# Side-chain changes in a minibinder against Lentilactobacillus PhoP

A single histidine marked the binding site, set in a helical stretch that also offered hydrophobic and charged side chains, with a polar loop nearby. The target was the alkaline phosphatase synthesis transcriptional regulatory protein PhoP from Lentilactobacillus, possibly just one domain of it. All structures and binding effects described here were inferred by computation rather than measured.

Target sequence: MRRYEKNDTPNQTAPVPGKNGDIETTGPFTIDHKQYKVSVSGRNLKLTPKEFELMQYLVGHENQVLSRDQLLQGVWGFDYSGQSRMVDIQIAHLREKIEPDPKTPKYLKTIRGFGYEFSTGDDDAE

Starting binder sequence: MSLEEKRFLEYMLKNNPEFREYVKKNGISEELKILARSTAYILAREGPNMSKEEKQELIKDFMEVYKESLQ

Predicted starting complex, target first:
């Protein structure tokens, strides 16, 4: 299985420093891969293990539209068919924790007909 | 608590013994309410076109997410 290679993530303008101390930052988010901790704008989040894995995967594919099937495979493996709604349920739940307004998400957006995309405001220099 | 969220929780309490046991042990948290709302929204939007088996798969997926949230 080949999801990506580090040199195949061109959306990052520079290597994130997290690998040496396992701390990764993107926009307002800080991910501690060793401690399984995520913060947004300095606020530590209370994530379940699966929510952390989902956040980890989303950050690793920042600015990429991921289908429901890609997320299911990447975070849960191939245990279930593309009919599973686990991804939709988990995305909605994660939004409640990371978004200033979950009804109007700014980081974790639905791309109708295609899937979900995680992006931070620094990529929205648009 | 929204009406759809409440209806879904009541349905689950009435019809799912495993869910009842988890709620008895853990209570009805804000996280559970959010999961219920998310699942109820999917069911309302797509439920009229879902088979009985598809609805049961959605309930199974809900239970898996809920149980994961408690670990």
């Amino acid at each position: 299985m080949r999801r990506y290679e580090k040199n195949d993530t061109p959306n990052q303008t520079a290597p994130v420093p997290g690998k040496n101390g396992d701390i990764e930052t993107t926009g307002p988010f800080t991910i501690d891969h060793k401690q399984y901790k995520v913060s947004v704008s300095g606020r530590n989040l209370k994530l379940t293990p699966k929510e952390f894995e989902l956040m980890q995967y989303l950050v690793g594919h920042e600015n990429q539209v991921l289908s429901r099937d890609q997320l299911l495979q990447g975070v849960w493996g191939f245990d279930y068919s593309g009919q599973s709604r686990m991804v939709d349920i988990q995305i909605a739940h994660l939004r409640e924790k990371i978004e200033p307004d979950p009804k109007t998400p700014k980081y974790l957006k639905t791309i109708r007909g295609f899937g979900y995309e995680f992006s931070t405001g620094d990529d929205d220099a648009e | 608590m929204s009406l759809e969220e409440k209806r879904f929780l009541e349905y689950m309490l009435k019809n799912n013994p495993e869910f009842r046991e988890y709620v008895k042990k853990n209570g009805i948290s804000e996280e559970l309410k959010i999961l219920a709302r998310s699942t109820a929204y999917i069911l309302a939007r797509e439920g009229p076109n879902m088979s009985k088996e598809e609805k049961q798969e959605l309930i199974k997926d809900f239970m898996e997410v809920y149980k994961e949230s408690l670990q």

The 71-residue binder met the target through its third and fourth helices. Each candidate was made from, and compared with, the best design so far, called the template. All changes were in the binder.

## 1. p.Glu68Ala

Glu68, in the fourth helix, only grazed the target's Lys50, Trp76, Met86 and Gln90. The p.Glu68Ala change was predicted to loosen the binder's hold and was dropped. The candidate could not be placed reliably on the target. Even without close contact, a negative charge near Lys50 may have been useful.

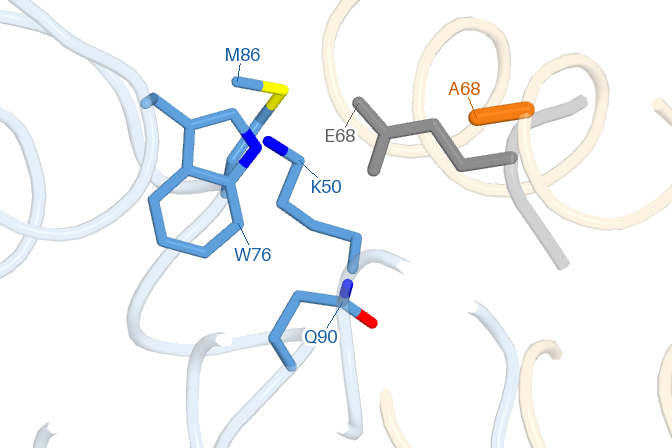
The p.Glu68Ala change, with the old side chain in gray, the new one in orange, and target Lys50, Trp76, Met86 and Gln90 in blue. Dashes in these pictures mark polar contacts in a single prediction; a bond that most other predictions lack is treated as absent in the text.

## 2. p.Glu31Thr

Glu31, in the third helix, rested against the target's His93 and formed a salt bridge with its Lys97. The p.Glu31Thr variant was predicted to bind worse and was set aside. No dependable complex emerged. Threonine is short and uncharged, so loss of the attraction to Lys97 was a plausible cause.

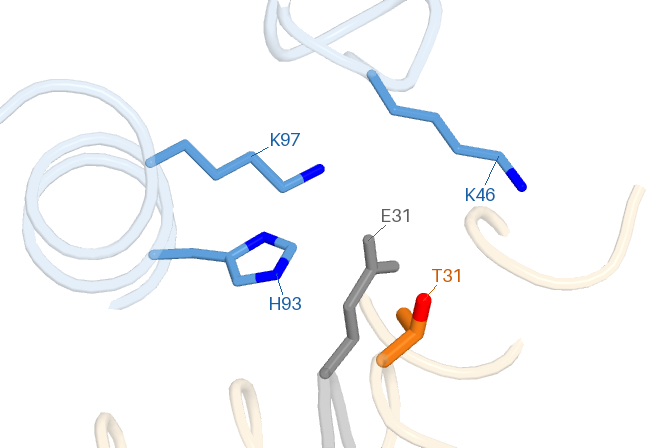
The p.Glu31Thr change near target Lys46, His93 and Lys97.

## 3. p.Ser38Phe

Ser38, in the third helix, lay against the target's Ala92. All told, p.Ser38Phe was expected to bind more weakly, and the template stayed. The candidate's position was uncertain, but an aromatic ring was probably too bulky for so close an approach to the target helix.

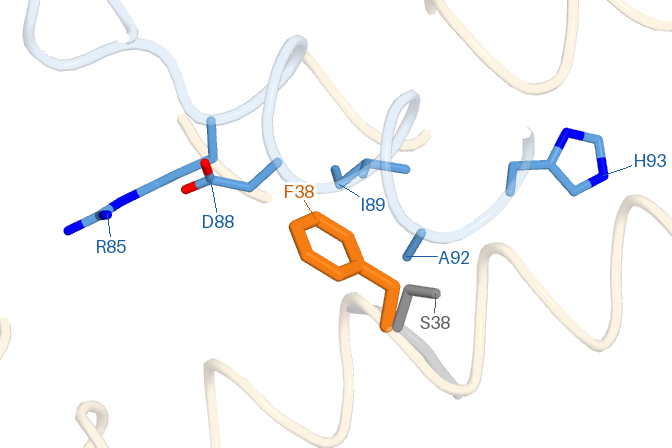
The p.Ser38Phe variant overlaid on the template's pose, with target Arg85, Asp88, Ile89, Ala92 and His93.

## 4. p.Thr39Asp

The neighboring Thr39 made only glancing contact with the target's Ile89. In the predictions, p.Thr39Asp seemed to hurt badly, and it was discarded. No trustworthy binding mode remained. A carboxylate beside a hydrophobic side chain may have had to shed water without gaining a partner.

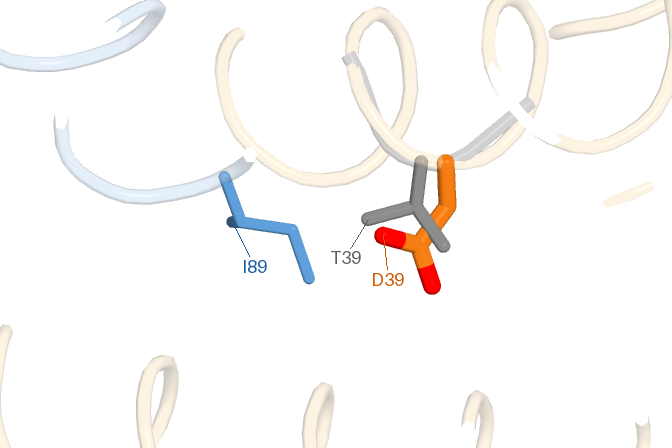
The p.Thr39Asp variant overlaid on the template's pose, with target Ile89.

## 5. p.Glu31Arg

This candidate reversed the charge of Glu31, the binder's partner for target His93 and Lys97. The predicted verdict on p.Glu31Arg was far worse, and the glutamate stayed. The complex could not be modelled with confidence. Where threonine had merely removed an attraction, arginine presumably added repulsion from Lys97, consistent with the larger penalty.

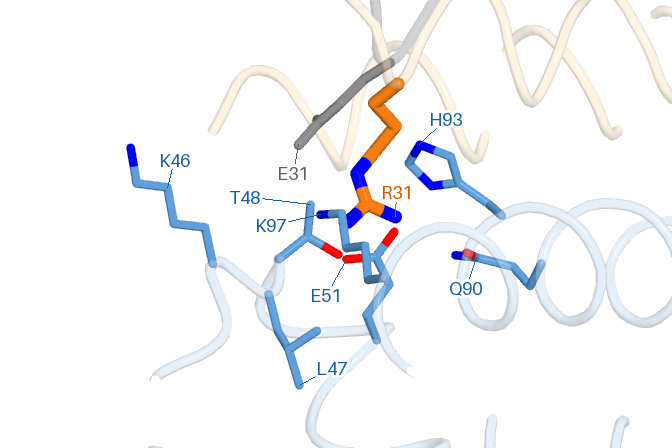
The p.Glu31Arg variant overlaid on the template's pose, with target residues including Glu51, His93 and Lys97.

## 6. p.Ile42Asn

Ile42, in the third helix, leaned on the target's Asp88 and Ile89. The p.Ile42Asn change left the predicted hold far looser and was rejected. The binder found no settled position. A polar amide was likely a poor substitute for the hydrocarbon surface that had covered Ile89.

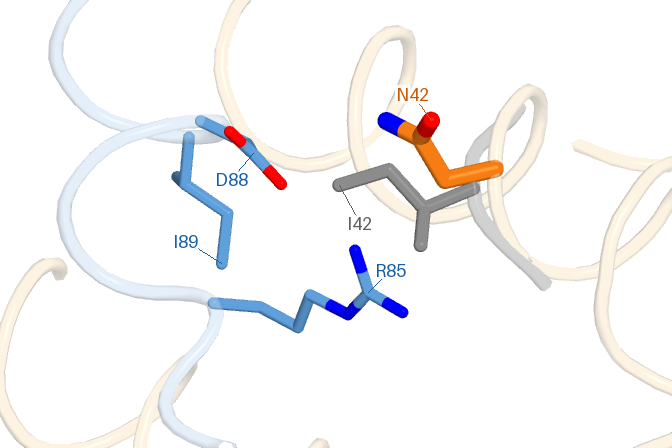
The p.Ile42Asn variant overlaid on the template's pose, with target Arg85, Asp88 and Ile89.

## 7. p.Arg45Glu

Arg45, in the third helix, placed its positive charge close to the target's Arg85. The p.Arg45Glu variant was predicted to bind about as well as the template and was not adopted. Glu45 made no lasting contact, and binder Glu64 no longer lay against target Tyr80. The repulsion may have been mild, or its relief offset by that loss.

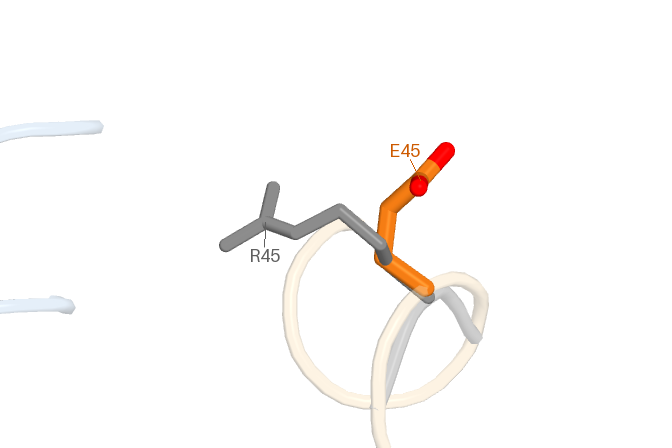
The p.Arg45Glu change, with the old binder overlaid on the new pose and no target residue close enough to draw.

## 8. p.Glu57Gln

Glu57, in the fourth helix, had no persistent contact with the target. Overall, p.Glu57Gln was predicted to bind more strongly, and it became the template. Gln57 brushed the target's loop residues Gln83 and Ser84, while binder Glu64 lost its packing against Tyr80. A neutral amide may have suited this uncharged loop better than an acid, although such light contacts hardly explained the gain.

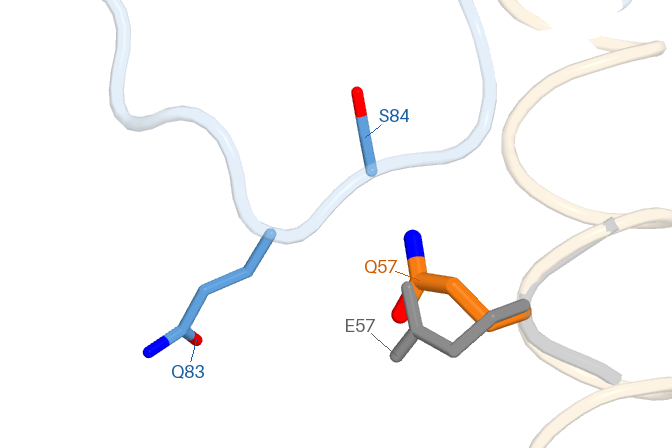
The p.Glu57Gln change, with the old binder overlaid on the new pose, beside target Gln83 and Ser84.

## 9. p.Ser38Asp + p.Asp61Glu

In the new template, Ser38 touched the target's Ala92 and His93 and hydrogen-bonded to their backbone. Asp61, in the fourth helix, bonded to the backbone of target Arg85 and lay against Met86. Together, the changes seemed to do great harm to predicted binding, and neither was kept. No credible arrangement was found. Asp38 may have forced a charge into a tight space, or the longer Glu61 may have overshot its backbone partner; the effects could not be separated.

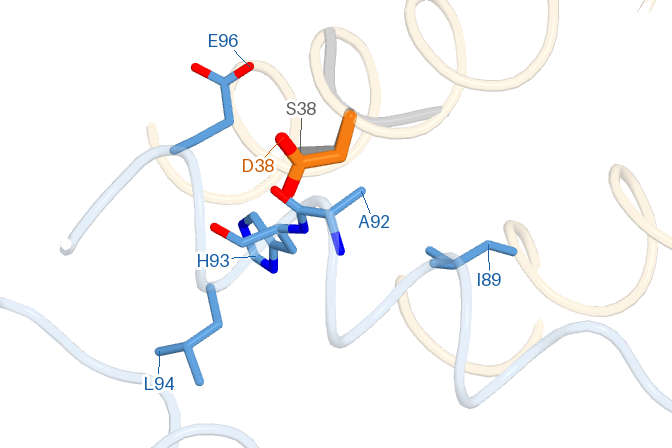
The p.Ser38Asp change overlaid on the template's pose, with target Ile89, Ala92, His93, Leu94 and Glu96.

## 10. p.Ile42Lys

Ile42 still lay against the target's Asp88 and Ile89. The prediction for p.Ile42Lys was much worse, and the isoleucine was retained. The docking became unreliable, even though lysine might have paired with Asp88. Together with the asparagine result, this suggested that the position needed a hydrophobic side chain.

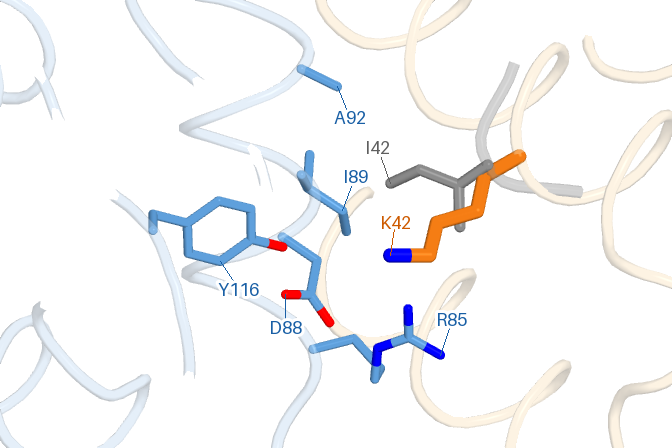
The p.Ile42Lys variant overlaid on the template's pose, with target Arg85, Asp88, Ile89, Ala92 and Tyr116.

## 11. p.Glu68Asp

In this template, Glu68 rested against the target's Lys50. The p.Glu68Asp change left the predicted hold much as it was and was not carried forward. The shorter Asp68 had no stable contact. Since aspartate was tolerated and alanine was not, charge probably mattered more here than direct touch.

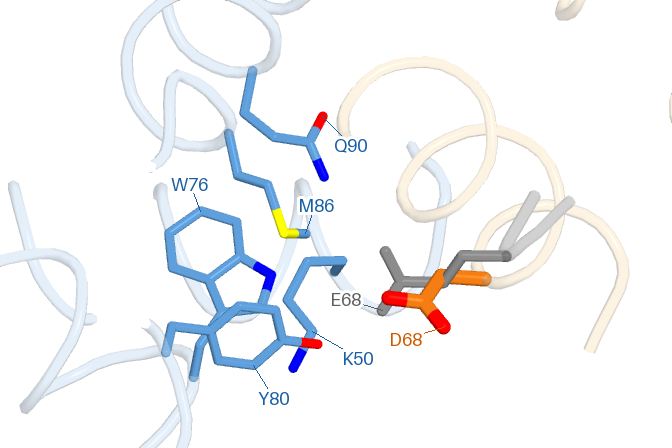
The p.Glu68Asp change near target Lys50, Trp76, Tyr80, Met86 and Gln90.

## 12. p.Leu58Met

Leu58, in the fourth helix, sat against the target's Arg85 and Ile89. The p.Leu58Met variant was predicted to bind better and became the template. Met58 kept the contact with Arg85 but not with Ile89, and binder Asp61 gained a hydrogen bond to the backbone of target Met86. The flexible methionine may have let the helix settle a little differently.

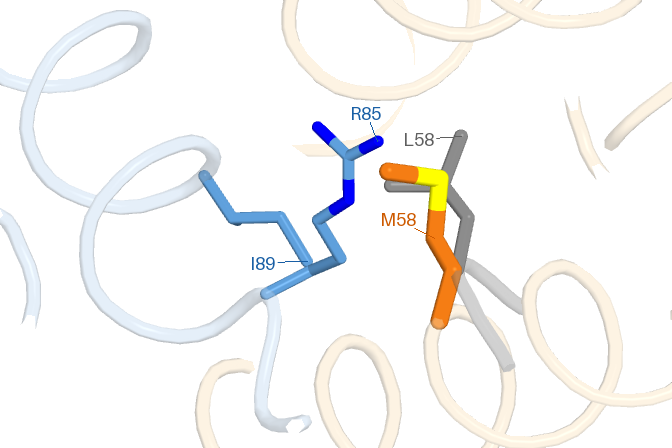
The p.Leu58Met change beside target Arg85 and Ile89.

## 13. p.Ser38Pro + p.Met58Leu

Ser38 lay against the target's Ala92 and His93, and Met58 against its Arg85. Taken together, the changes were predicted to strengthen binding greatly, and both entered the template.

Pro38 nestled against target Ile89, Ala92 and His93, while Leu58 regained Ile89. The backbone of binder Leu35 formed a hydrogen bond with His93, and Gln57 settled against target Ser84. Binder Glu31 lost its packing and hydrogen bond with His93, but also escaped the like charge of target Glu51.

Because leucine was restored, this design differed from candidate 8 only by Pro38, which pointed to proline as the source of the gain. Its compact, nonpolar ring probably fitted where phenylalanine could not. Proline also lacks an amide hydrogen, which may have freed a carbonyl in the preceding helical turn for His93.

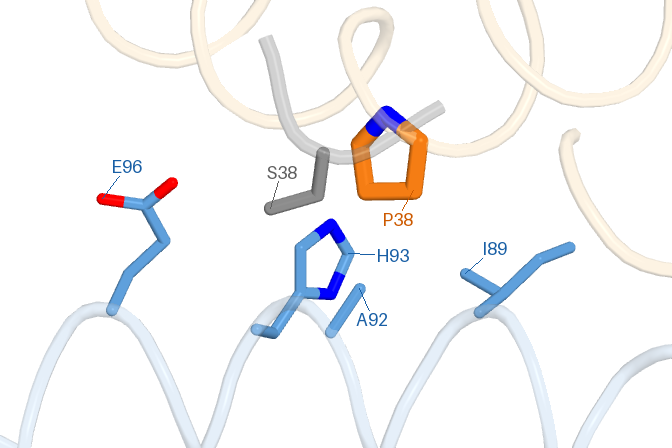
The p.Ser38Pro change beside target Ile89, Ala92, His93 and Glu96.

## 14. p.Phe62Leu

Phe62, in the fourth helix, only just reached the target's Ile89. The p.Phe62Leu change seemed to hurt predicted binding severely and was dropped. Leu62 did make fuller contact with Ile89. Binder Ile34 and Arg37 also engaged target Glu96, and binder Glu68 met Thr48. However, binder Gln57 lost target Gln83 and Ser84, and binder Glu64 lost its packing against Tyr80. The contacts did not readily explain so large a penalty; the ring may have supported the binder's own helices.

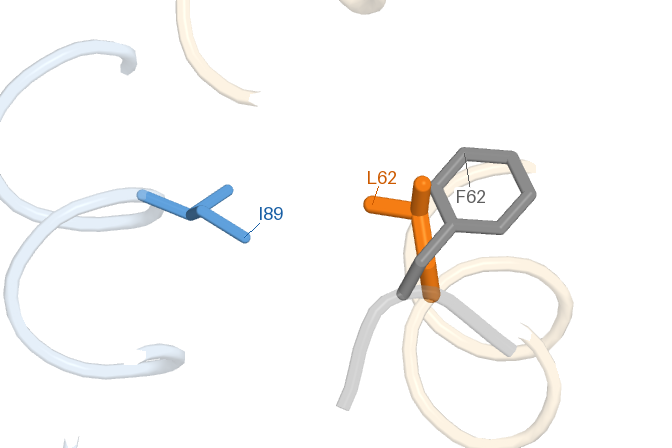
The p.Phe62Leu change beside target Ile89.

## 15. p.Leu35Lys + p.Val65Leu

Leu35, in the third helix, hydrogen-bonded through its backbone to the target's His93, and Val65, in the fourth, touched its Met86. The pair came out far worse in the prediction, and the template stood. No convincing complex was obtained. Lysine may have brought an unwelcome charge near His93, or leucine may have crowded Met86, but neither was tested alone.

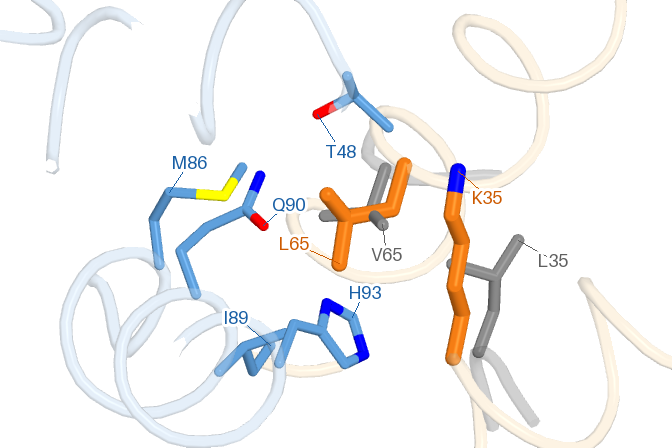
The p.Leu35Lys + p.Val65Leu variant overlaid on the template's pose, with target Thr48, Met86, Ile89, Gln90 and His93.

## 16. p.Asp61Ser

Asp61 hydrogen-bonded to the target's Ser84 and to the backbone of Arg85 and Met86, while lying against Ser84 and Met86. The p.Asp61Ser change left the predicted hold far looser and was rejected.

Ser61 kept only the interactions with Met86. The binder's Leu35 lost its bond to His93 and its Gln57 lost Ser84, although its Arg37 gained a salt bridge with target Glu96 and its Ile42 met Asp88 and Ile89. Aspartate probably capped the start of the target helix, where exposed backbone amides favor a negative charge, and a lone hydroxyl could not replace it.

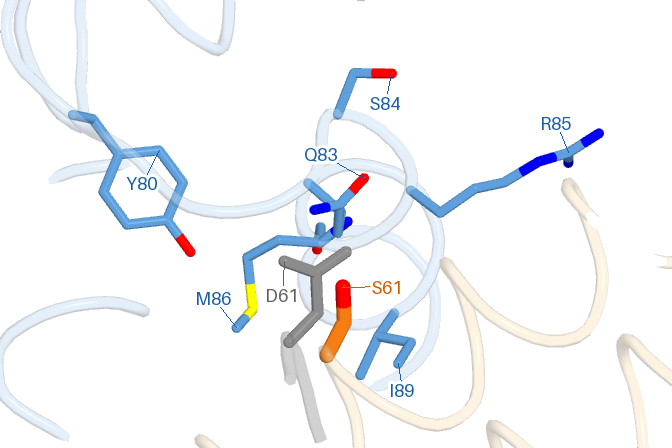
The p.Asp61Ser change near target Tyr80, Gln83, Ser84, Arg85, Met86 and Ile89.

## 17. p.Glu46Ile

Glu46, in the third helix, formed a salt bridge with the target's Arg85. The p.Glu46Ile variant was predicted to bind much worse and was not kept. Its placement was too uncertain to interpret, but isoleucine presumably left Arg85 without its charged partner.

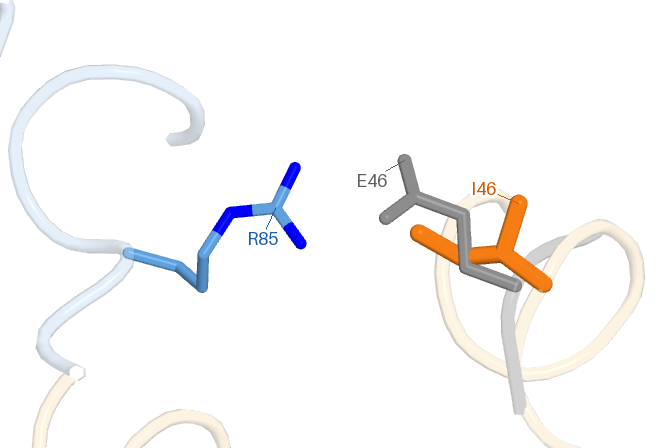
The p.Glu46Ile variant overlaid on the template's pose, with target Arg85.

## The final design and the target's preferences

The best design was candidate 13, which differed from the start by p.Ser38Pro + p.Glu57Gln. It was predicted to bind far better than the starting binder, with a confidently modelled interface.

Final binder sequence: MSLEEKRFLEYMLKNNPEFREYVKKNGISEELKILARPTAYILAREGPNMSKEEKQQLIKDFMEVYKESLQ

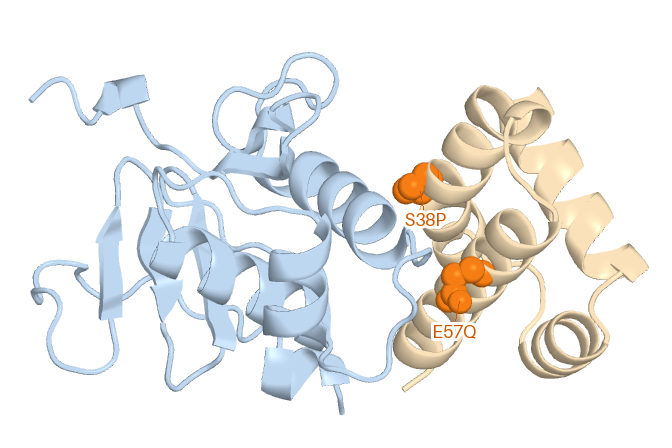
The final complex, with the target in pale blue, the binder in pale orange, and the side chains that differ from the start as orange spheres.

The predictions favored a compact, nonpolar fit against the target's Ile89, Ala92 and His93, supplied by binder Pro38 and accompanied by the backbone bond from Leu35. Around it, they favored hydrophobic binder residues: isoleucine at 42, leucine or methionine at 58, and phenylalanine at 62. Binder Val65 and Glu64 covered target Met86, with Glu64 also bonding to Tyr80, though neither was varied alone.

At the polar margins, the predictions favored binder Asp61 against target Ser84 and the backbone of Arg85 and Met86, binder Glu46 opposite Arg85, and a neutral Gln57 beside the loop. Either acid served at binder position 68, near target Lys50. Glutamate was also preferred at position 31 in the starting design, although it had no steady contact in the final one.

The predictions disfavored an aromatic ring at binder position 38, an acid at 39, polar or charged residues at 42, a smaller side chain at 62, and loss of the negative charge at 31, 46, 61 or 68.